The target was a bacterial mRNA interferase.

Target sequence: MVTRFEIYFVEFDPTKGSENNKTRPGVILSPDEMNNALNTVIIAPLTSTLKNYPSRIDCKVESKKGQIALDQLRCVDKSRLKKRLAILSENEQTEVLEVLRQMFSK

Starting minibinder sequence: GNPEAEAALALAQFFEFAMELIRSEEYSPEEKREALEEFAEALREELRELGAEEDLPVLEEMFRYVEKKFEKLENQ

Structure prediction before any mutation:
């Protein structure tokens, strides 16, 4: 079972014969009722390439600066979730929810 | 905008709407069924326009779950 705001190593792109076989960190953003019911979750990647976008939320992963990239949300099959790494802090969770609410506006 | 991110967001919105709708006491079962089918069809069309056809199976999985949940609620 996976839980909202948990961070996993995720295989985002399963294309064969490409360098995209690497796993990258991603945070579970689908609600827990979906997480419990479906084989699919909704995930935002974590990135160390910092941008000044309203859809980017600052976070720390293993004491290193990064961002949650809400502009790169995607659906991912649970089989691609490899290893649980952490969970977002309460402050990071609050910021994510605020930005998600704003993305529904306009 | 990123069409893949827009598709994922629309799917999340669909799931929340559908679960709230089937739990509502304001609508008849037939009204709920019609609204669910209408919303699901509109979202299928949106996913195709976004080029997010690989997410259509996710929508169908969501719809089947919502339908099963709706049936259980109506049998209580």
């Amino acid at each position: 079972m996976v839980t909202r705001f948990e961070i996993y190593f995720v295989e985002f792109d399963p294309t064969k014969g490409s360098e995209n076989n690497k796993t990258r960190p991603g945070v579970i953003l689908s609600p827990d009722e979906m997480n419990n019911a479906l084989n699919t979750v909704i995930i935002a990647p974590l990135t160390s390439t910092l941008k000044n976008y309203p859809s980017r939320i600052d976070c720390k992963v293993e004491s290193k600066k990064g961002q949650i990239a809400l502009d790169q949300l995607r659906c991912v099959d649970k089989s691609r979730l490899k290893k649980r790494l952490a969970i977002l802090s309460e402050n990071e969770q609050t910021e994510v929810l605020e930005v998600l609410r704003q993305m529904f506006s306009k | 905008g990123n069409p893949e991110a827009e598709a994922a967001l629309a799917l999340a919105q669909f799931f929340e709407f559908a679960m709230e709708l089937i739990r509502s006491e304001e609508y008849s079962p037939e009204e709920k069924r019609e609204a669910l089918e209408e919303f699901a069809e509109a979202l299928r069309e949106e996913l195709r326009e976004l080029g997010a056809e690989e997410d259509l199976p996710v929508l169908e999985e969501m719809f089947r779950y919502v339908e099963k949940k709706f049936e259980k609620l109506e049998n209580q």

All structures and binding effects described here came from computation rather than measurement.

## Variant 1

A5D and E61R were applied to the starting binder, the initial parent sequence. Ala5, in its first helix, lay against target Gln72 and Leu73. Glu61, in its third, touched target Leu38 and hydrogen-bonded to the backbone of target Asn39. Predicted affinity fell sharply, and the edits were discarded. No reliable complex was modelled. A carboxylate beside a leucine could be costly, as could the charge reversal at position 61.

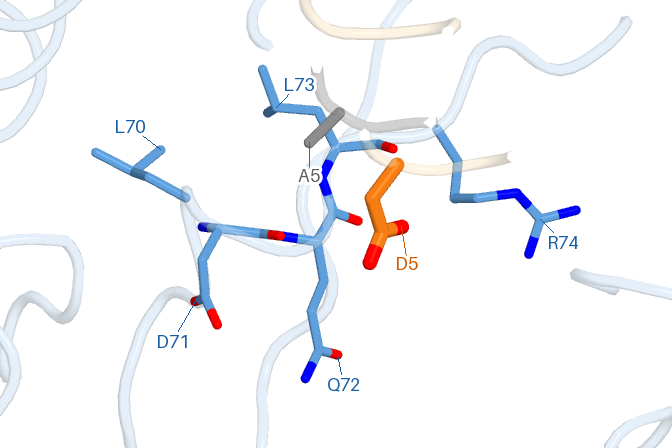
A5D near target Gln72 and Leu73, with the old side chain gray, the new one orange and target residues blue. Only one of the repeated predictions is pictured each time, with dashes for its possible hydrogen bonds; the text follows the consensus of the predictions, so the two can differ.

## Variant 2

A8W replaced a first-helix alanine nestled against target Leu73 and Arg74, and K69D replaced a third-helix lysine that grazed target Glu33. The result was a large predicted loss, so the parent sequence was retained. The binder could not be placed with confidence. Tryptophan may not have fitted the alanine's space, and Asp69 may have been repelled by the glutamate.

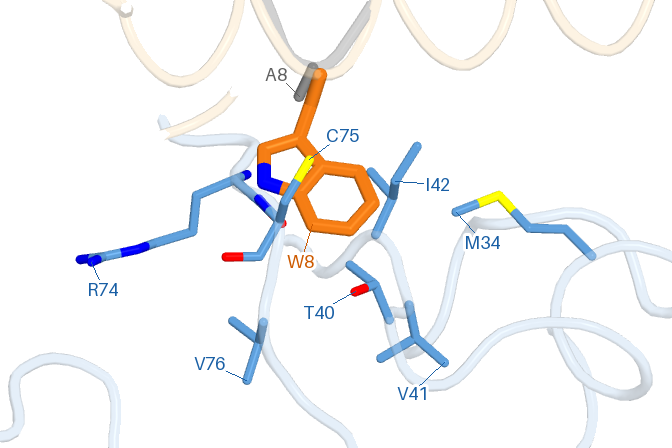
A8W laid onto the earlier design's pose, near target Ile42 and Arg74.

## Variant 3

A8L again altered the contact with target Leu73 and Arg74, while E61F removed the glutamate adjoining target Leu38 and Asn39. Predicted binding was greatly reduced, and neither edit was kept. The binding mode was uncertain. Even leucine may have been too large at position 8, although Phe61 also added bulk and could not supply a side-chain hydrogen bond.

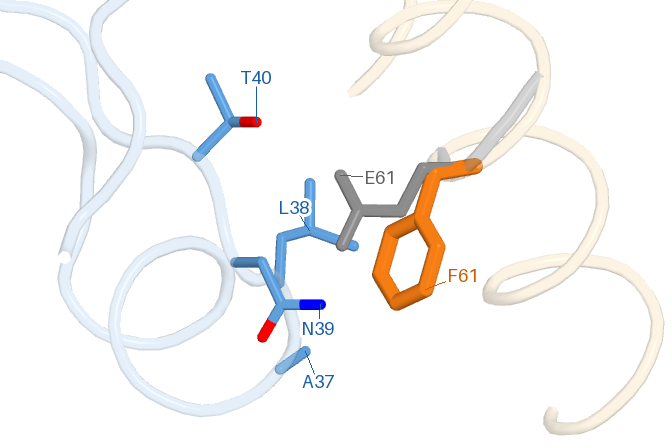
E61F laid onto the earlier design's pose, near target Leu38 and Asn39.

## Variant 4

G1S changed the binder's N-terminal residue, which had no stable target contact, and Q13D changed a first-helix glutamine resting on target Phe104. Predicted affinity increased, and this variant became the parent sequence. Ser1 remained free of steady contacts, and the shorter Asp13 only brushed the phenylalanine. These contacts did not explain the gain.

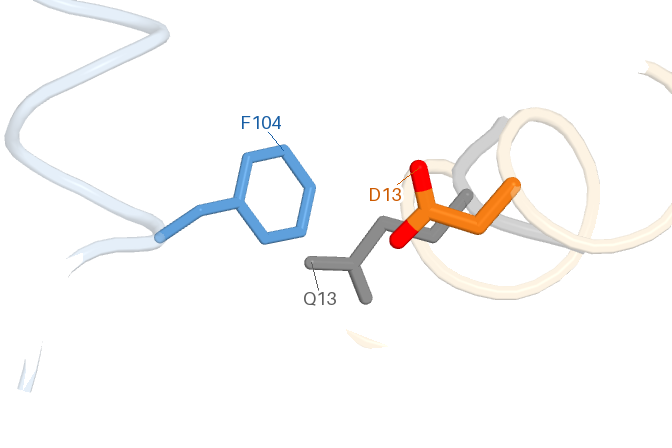
Q13D beside target Phe104.

## Variant 5

E4Q and F15K both lay in the first helix, where Glu4 formed a salt bridge with target Arg74 and Phe15 covered target Glu33 and Met34. The pair was predicted to be very harmful and was rejected. No dependable pose emerged. Glutamine lacks the charge needed for the salt bridge, and lysine, although able to pair with glutamate, was probably a poor substitute for a ring against methionine.

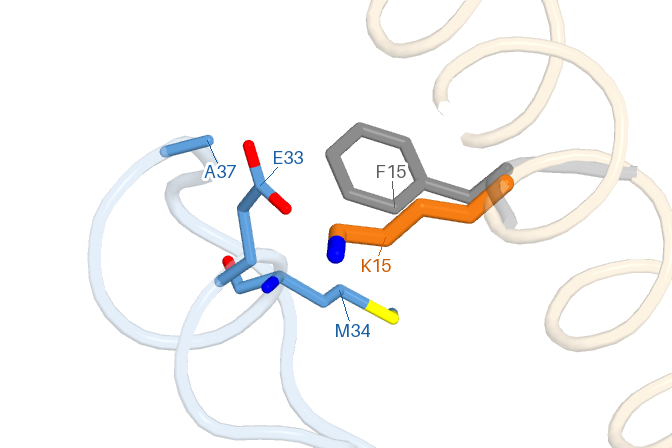
F15K laid onto the earlier design's pose, near target Glu33 and Met34.

## Variant 6

L9F replaced a first-helix leucine seated among target Leu73, Met103 and Phe104. Y65L replaced a third-helix tyrosine lying on target Ala37. Predicted affinity decreased, and the parent sequence stood.

Both new residues kept their predecessors' partners, and binder Phe15 additionally reached target Pro31. However, binder Asn2 and Glu61 lost their hydrogen bonds to the backbone of target Asp71 and Asn39, respectively, and binder Met62 left target Leu38. The altered side-chain volumes may have shifted the binder enough to weaken these outlying contacts.

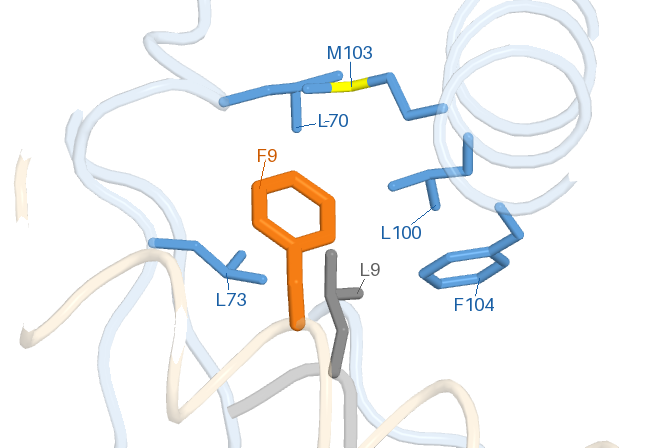
L9F among target Leu73, Met103 and Phe104.

## Variant 7

A8Y and L9Y introduced adjacent tyrosines. In the parent sequence, Ala8 faced target Ile42 and Arg74, and Leu9 met target Leu73, Met103 and Phe104. A steep fall in predicted affinity followed, and both edits were dropped. The complex was not confidently modelled. Crowding was a plausible cause, perhaps compounded by placing a hydroxyl in a nonpolar patch.

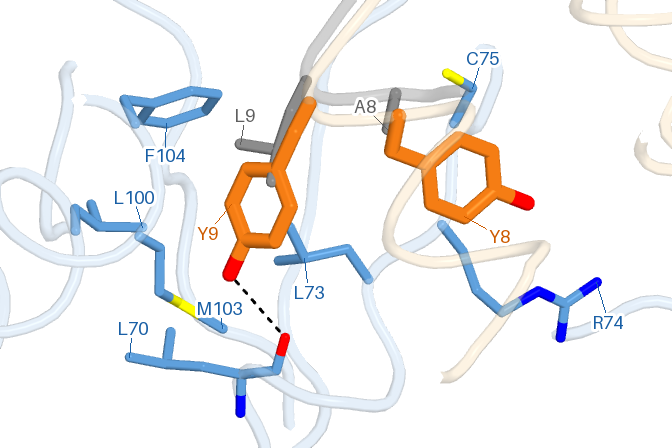
L9Y and A8Y near target Leu73, Arg74, Met103 and Phe104.

## Variant 8

L9I reshaped the side chain contacting target Leu73, Met103 and Phe104, while F15R replaced the ring over target Glu33 and Met34. Predicted binding was much reduced, leaving the parent sequence in place. No trustworthy pose was obtained. As with lysine, a positive charge may have compensated poorly for the lost ring, though the different branching of Ile9 could also have contributed.

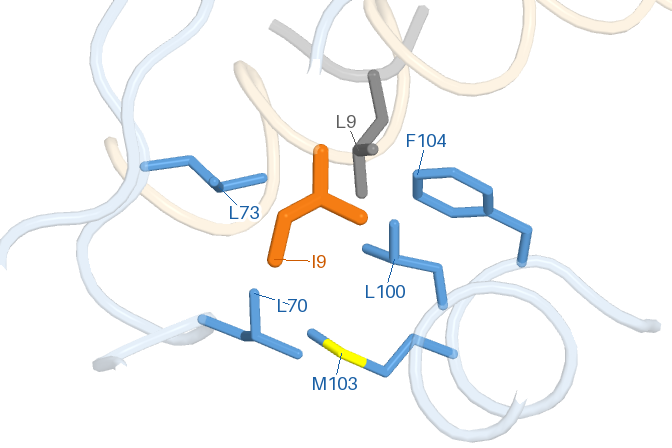
L9I near target Leu73, Met103 and Phe104.

## Variant 9

N2K altered a residue in the binder's N-terminal loop that touched target Asp71 and hydrogen-bonded to its backbone. It was paired with Y65L, opposite target Ala37. The predicted loss was large, and the variant was set aside. Its placement on the target was unresolved. Y65L had now appeared in two weaker variants, suggesting a preference for a ring there, but a contribution from Lys2 could not be excluded.

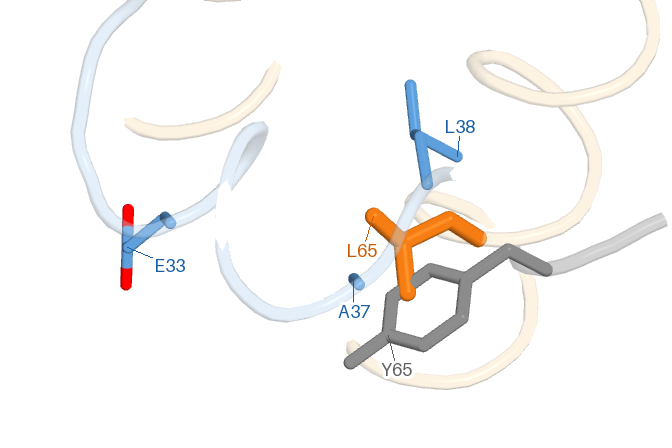
Y65L near target Glu33, Ala37 and Leu38.

## Variant 10

A12V enlarged a first-helix alanine that only just reached target Ile42. L47I changed a second-helix leucine with no persistent target contact. Predicted affinity rose, and both edits entered the parent sequence.

Val12 settled against target Pro31 and Ile42, binder Asp55 gained contact with target Cys75, and Ile47 stayed away from the interface. Valine probably filled nonpolar space that alanine had left empty, although an indirect effect of Ile47 remained possible.

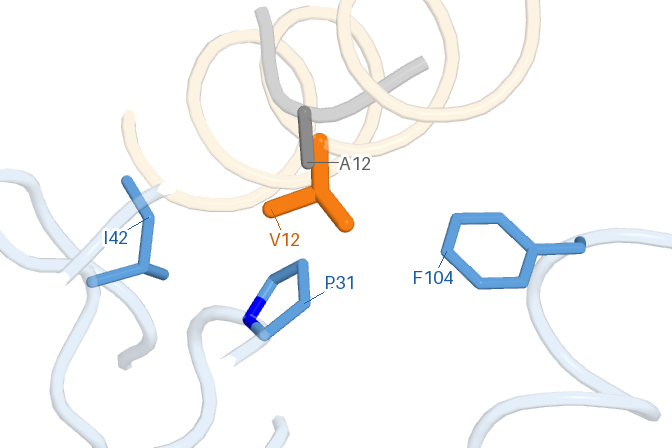
A12V near target Pro31, Ile42 and Phe104.

## Variant 11

F15L, R23H and Y65P were combined. Binder Phe15 had contacted target Glu33 and Met34, Arg23 in the same helix had formed a salt bridge with that glutamate, and Tyr65 had touched target Ala37. Predicted affinity fell markedly, and none was retained. The model gave no credible pose. Two rings and a full positive charge were removed at once, and proline probably disturbed the third helix, so no single cause could be assigned.

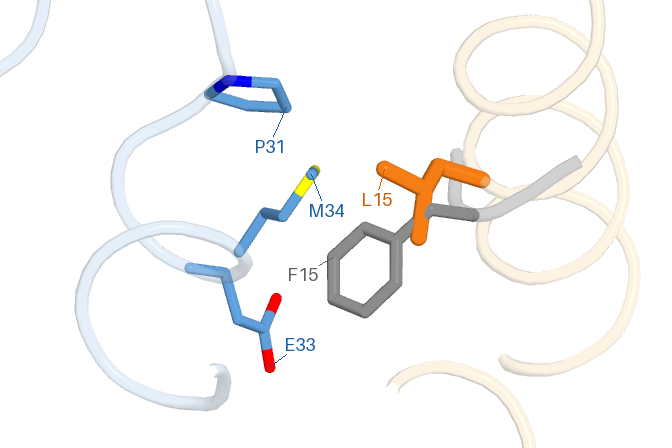
F15L laid onto the earlier design's pose, near target Pro31, Glu33 and Met34.

## Variant 12

A5I and E16L placed larger hydrophobic surfaces on the first helix, where Ala5 touched target Leu73 and Glu16 touched target Pro31. Together they were predicted to be harmful and were not carried forward.

Ile5 contacted target Asp71 and Leu73, and Leu16 remained on Pro31. Binder Phe15 and Met19 gained contacts with target Ala37 and Glu33, respectively. Meanwhile, binder Ala8 separated from target Leu73 and Arg74, and binder Asn2 lost its hydrogen bond to target Asp71. The bulkier isoleucine may have propped this end of the helix away from the target.

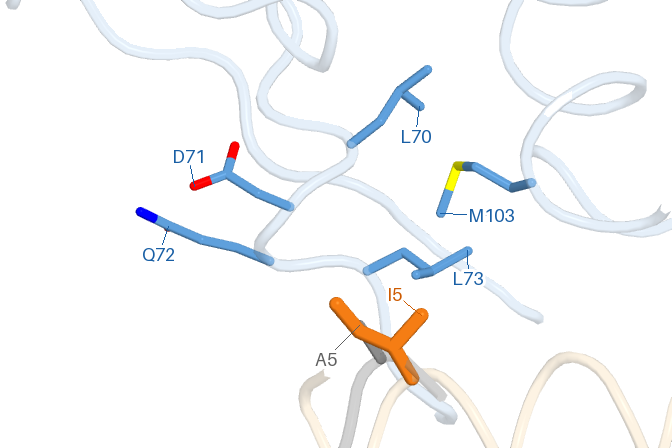
A5I near target Asp71, Gln72 and Leu73.

## Variant 13

E16Y, E61S and Y65D replaced the binder residues facing target Pro31, the Leu38–Asn39 pair and Ala37, respectively. Predicted affinity decreased greatly, and the parent sequence was kept. The binder's position was left in doubt. Two acidic side chains and a ring had been removed from their sites, and Asp65 may have brought unfavorable charge near target Glu33. These effects could not be separated.

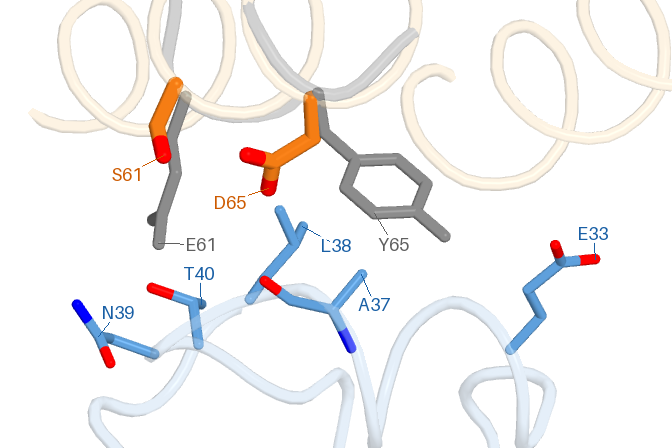
Y65D and E61S laid onto the earlier design's pose, near target Glu33, Ala37, Leu38 and Asn39.

## Variant 14

D13F, F15K and R23G all changed the first helix. Asp13 had rested on target Phe104, Phe15 had covered target Glu33 and Met34, and Arg23 had paired with that glutamate. The combination was predicted to be strongly harmful and was abandoned. No convincing complex formed. The loss of Phe15 was again suspect, but Gly23 also removed a salt bridge and may have loosened the helix, while Phe13 added bulk.

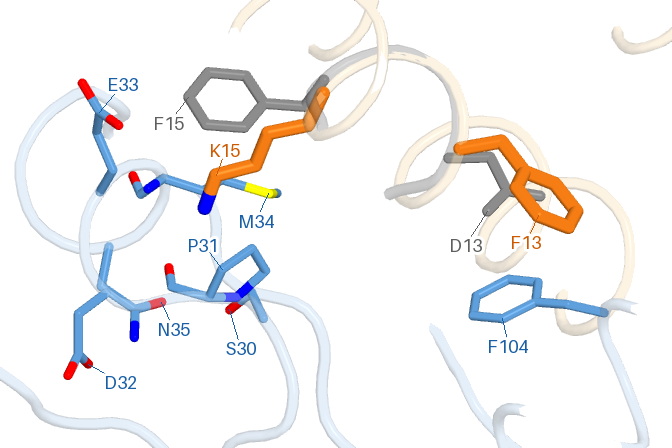
D13F and F15K laid onto the earlier design's pose, near target Glu33, Met34 and Phe104.

## Variant 15

V12L lengthened the side chain against target Pro31 and Ile42. M19L replaced a first-helix methionine in marginal contact with target Glu33. Predicted binding was greatly improved, and the variant was adopted as the parent sequence.

Leu12 spanned target Ile42, Leu100 and Phe104, while Leu19 met target Pro31 and Glu33. Binder Phe15 also reached Pro31, and binder Glu16 formed a salt bridge with target Arg4. The binder's Asn2 hydrogen bond was lost, as were its contacts from Ala8 to target Ile42 and from Asp55 to target Cys75. Deeper filling of the hydrophobic patch probably outweighed these losses, although neither leucine was tested alone.

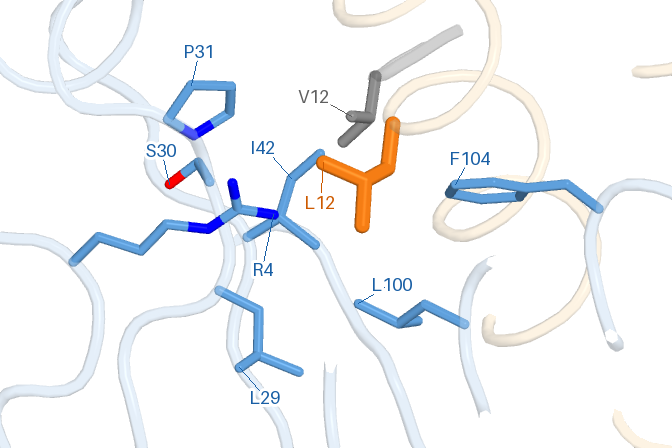
V12L among target Pro31, Ile42, Leu100 and Phe104.

## Variant 16

L11M changed a first-helix leucine that skimmed target Ile42 and Cys75, and Y65F removed the hydroxyl from the ring on target Ala37. Predicted binding was essentially unchanged, so the parent sequence was not replaced.

Met11 lay against target Cys75, Phe65 touched target Glu33 and Ala37, and binder Leu12 gained target Leu29. The added contacts brought no evident benefit, but the result suggested that the ring at position 65 mattered more than its hydroxyl.

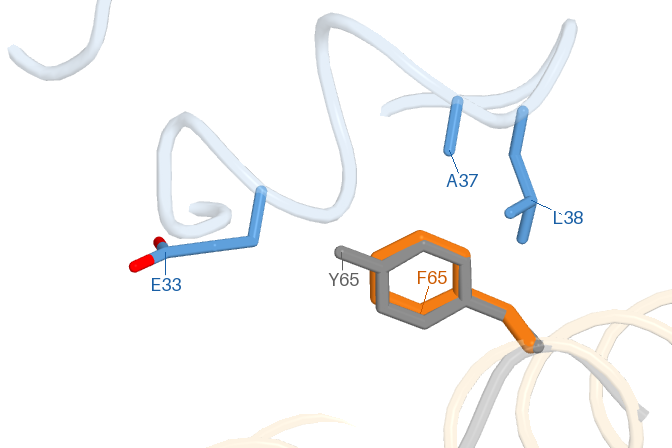
Y65F near target Glu33, Ala37 and Leu38.

## Variant 17

L43V and E49A altered second-helix residues without lasting target contacts. E61D shortened the glutamate that, in this parent sequence, touched only target Leu38. There was a predicted gain, and all three edits were carried forward.

Asp61 kept the Leu38 contact, while Val43 and Ala49 remained off the interface. Binder Tyr65 gained target Glu33, and binder Leu19 lost target Pro31. The contacts offered no clear explanation, though subtle changes within the helical bundle may have helped.

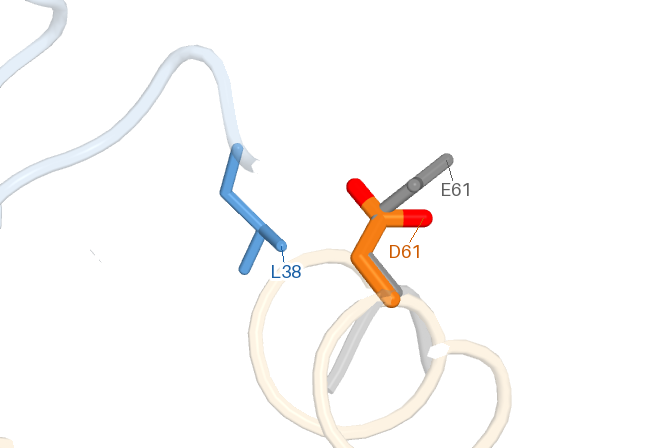
E61D beside target Leu38.

## Variant 18

L9K replaced the leucine against target Leu73, Met103 and Phe104, and L12I replaced the one against target Ile42, Leu100 and Phe104. The pair was predicted to be harmless but no better, and the parent sequence was retained.

Lys9 hydrogen-bonded to the backbone of target Leu100 and Met103 and lay along target Leu100, Arg101 and Phe104. Ile12 kept only target Ile42. Binder Asn2 regained its hydrogen bond to target Asp71, while binder Ala5 formed a main-chain hydrogen bond with target Leu73 and touched target Phe104. Binder Asp13 and Phe15 lost target Phe104 and Pro31, respectively. The new polar interactions may have offset the reduced hydrophobic contact.

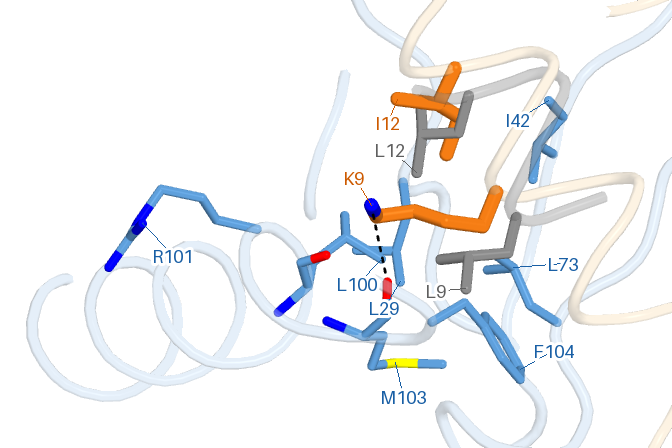
L9K and L12I near target Ile42, Leu100, Met103 and Phe104.

## Final design and target preferences

Variant 17 was the best design overall, with a confidently modelled interface and much higher predicted affinity than the start. It carried G1S, A12L, Q13D, M19L, L43V, L47I, E49A and E61D.

Final sequence: SNPEAEAALALLDFFEFALELIRSEEYSPEEKREALEEFAEAVREEIRALGAEEDLPVLEDMFRYVEKKFEKLENQ

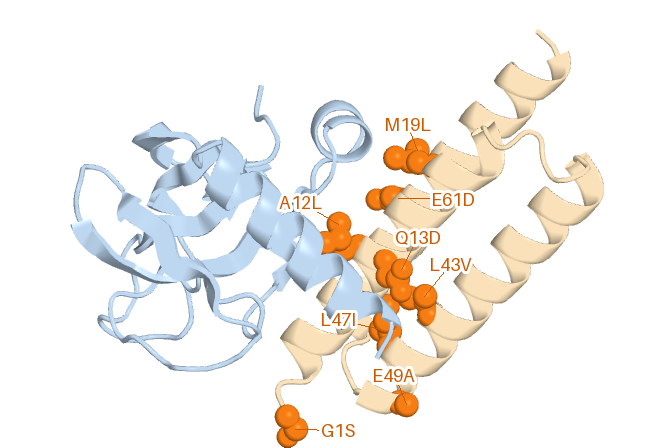
The final complex, with the target pale blue, the binder pale orange and side chains differing from the start shown as orange spheres.

Because edits were always combined, preferences at single positions were inferences. The predictions favored a first helix presenting small residues at positions 5 and 8, where alanines lay close against the target's Gln72–Arg74 segment, followed by leucines at 9 and 12 to fill the hydrophobic patch of target Leu73, Ile42, Leu100, Met103 and Phe104. Lysine at 9, able to reach the target backbone, was tolerated together with isoleucine at 12. Further along, the predictions favored Phe15 over target Pro31, Glu33 and Met34, with Leu19 beside it. Acidic residues at binder positions 4 and 16 suited target Arg74 and Arg4.

On the third helix, binder Val58 and Met62 covered target Thr40 and Met34, though neither was varied. The predictions favored an acidic residue at 61, beside target Leu38, and tyrosine or phenylalanine at 65, against target Glu33 and Ala37. They argued against added bulk or charge at 5, larger residues at 8, aromatic rings at 9, any tested replacement of Phe15, and loss of the ring at 65.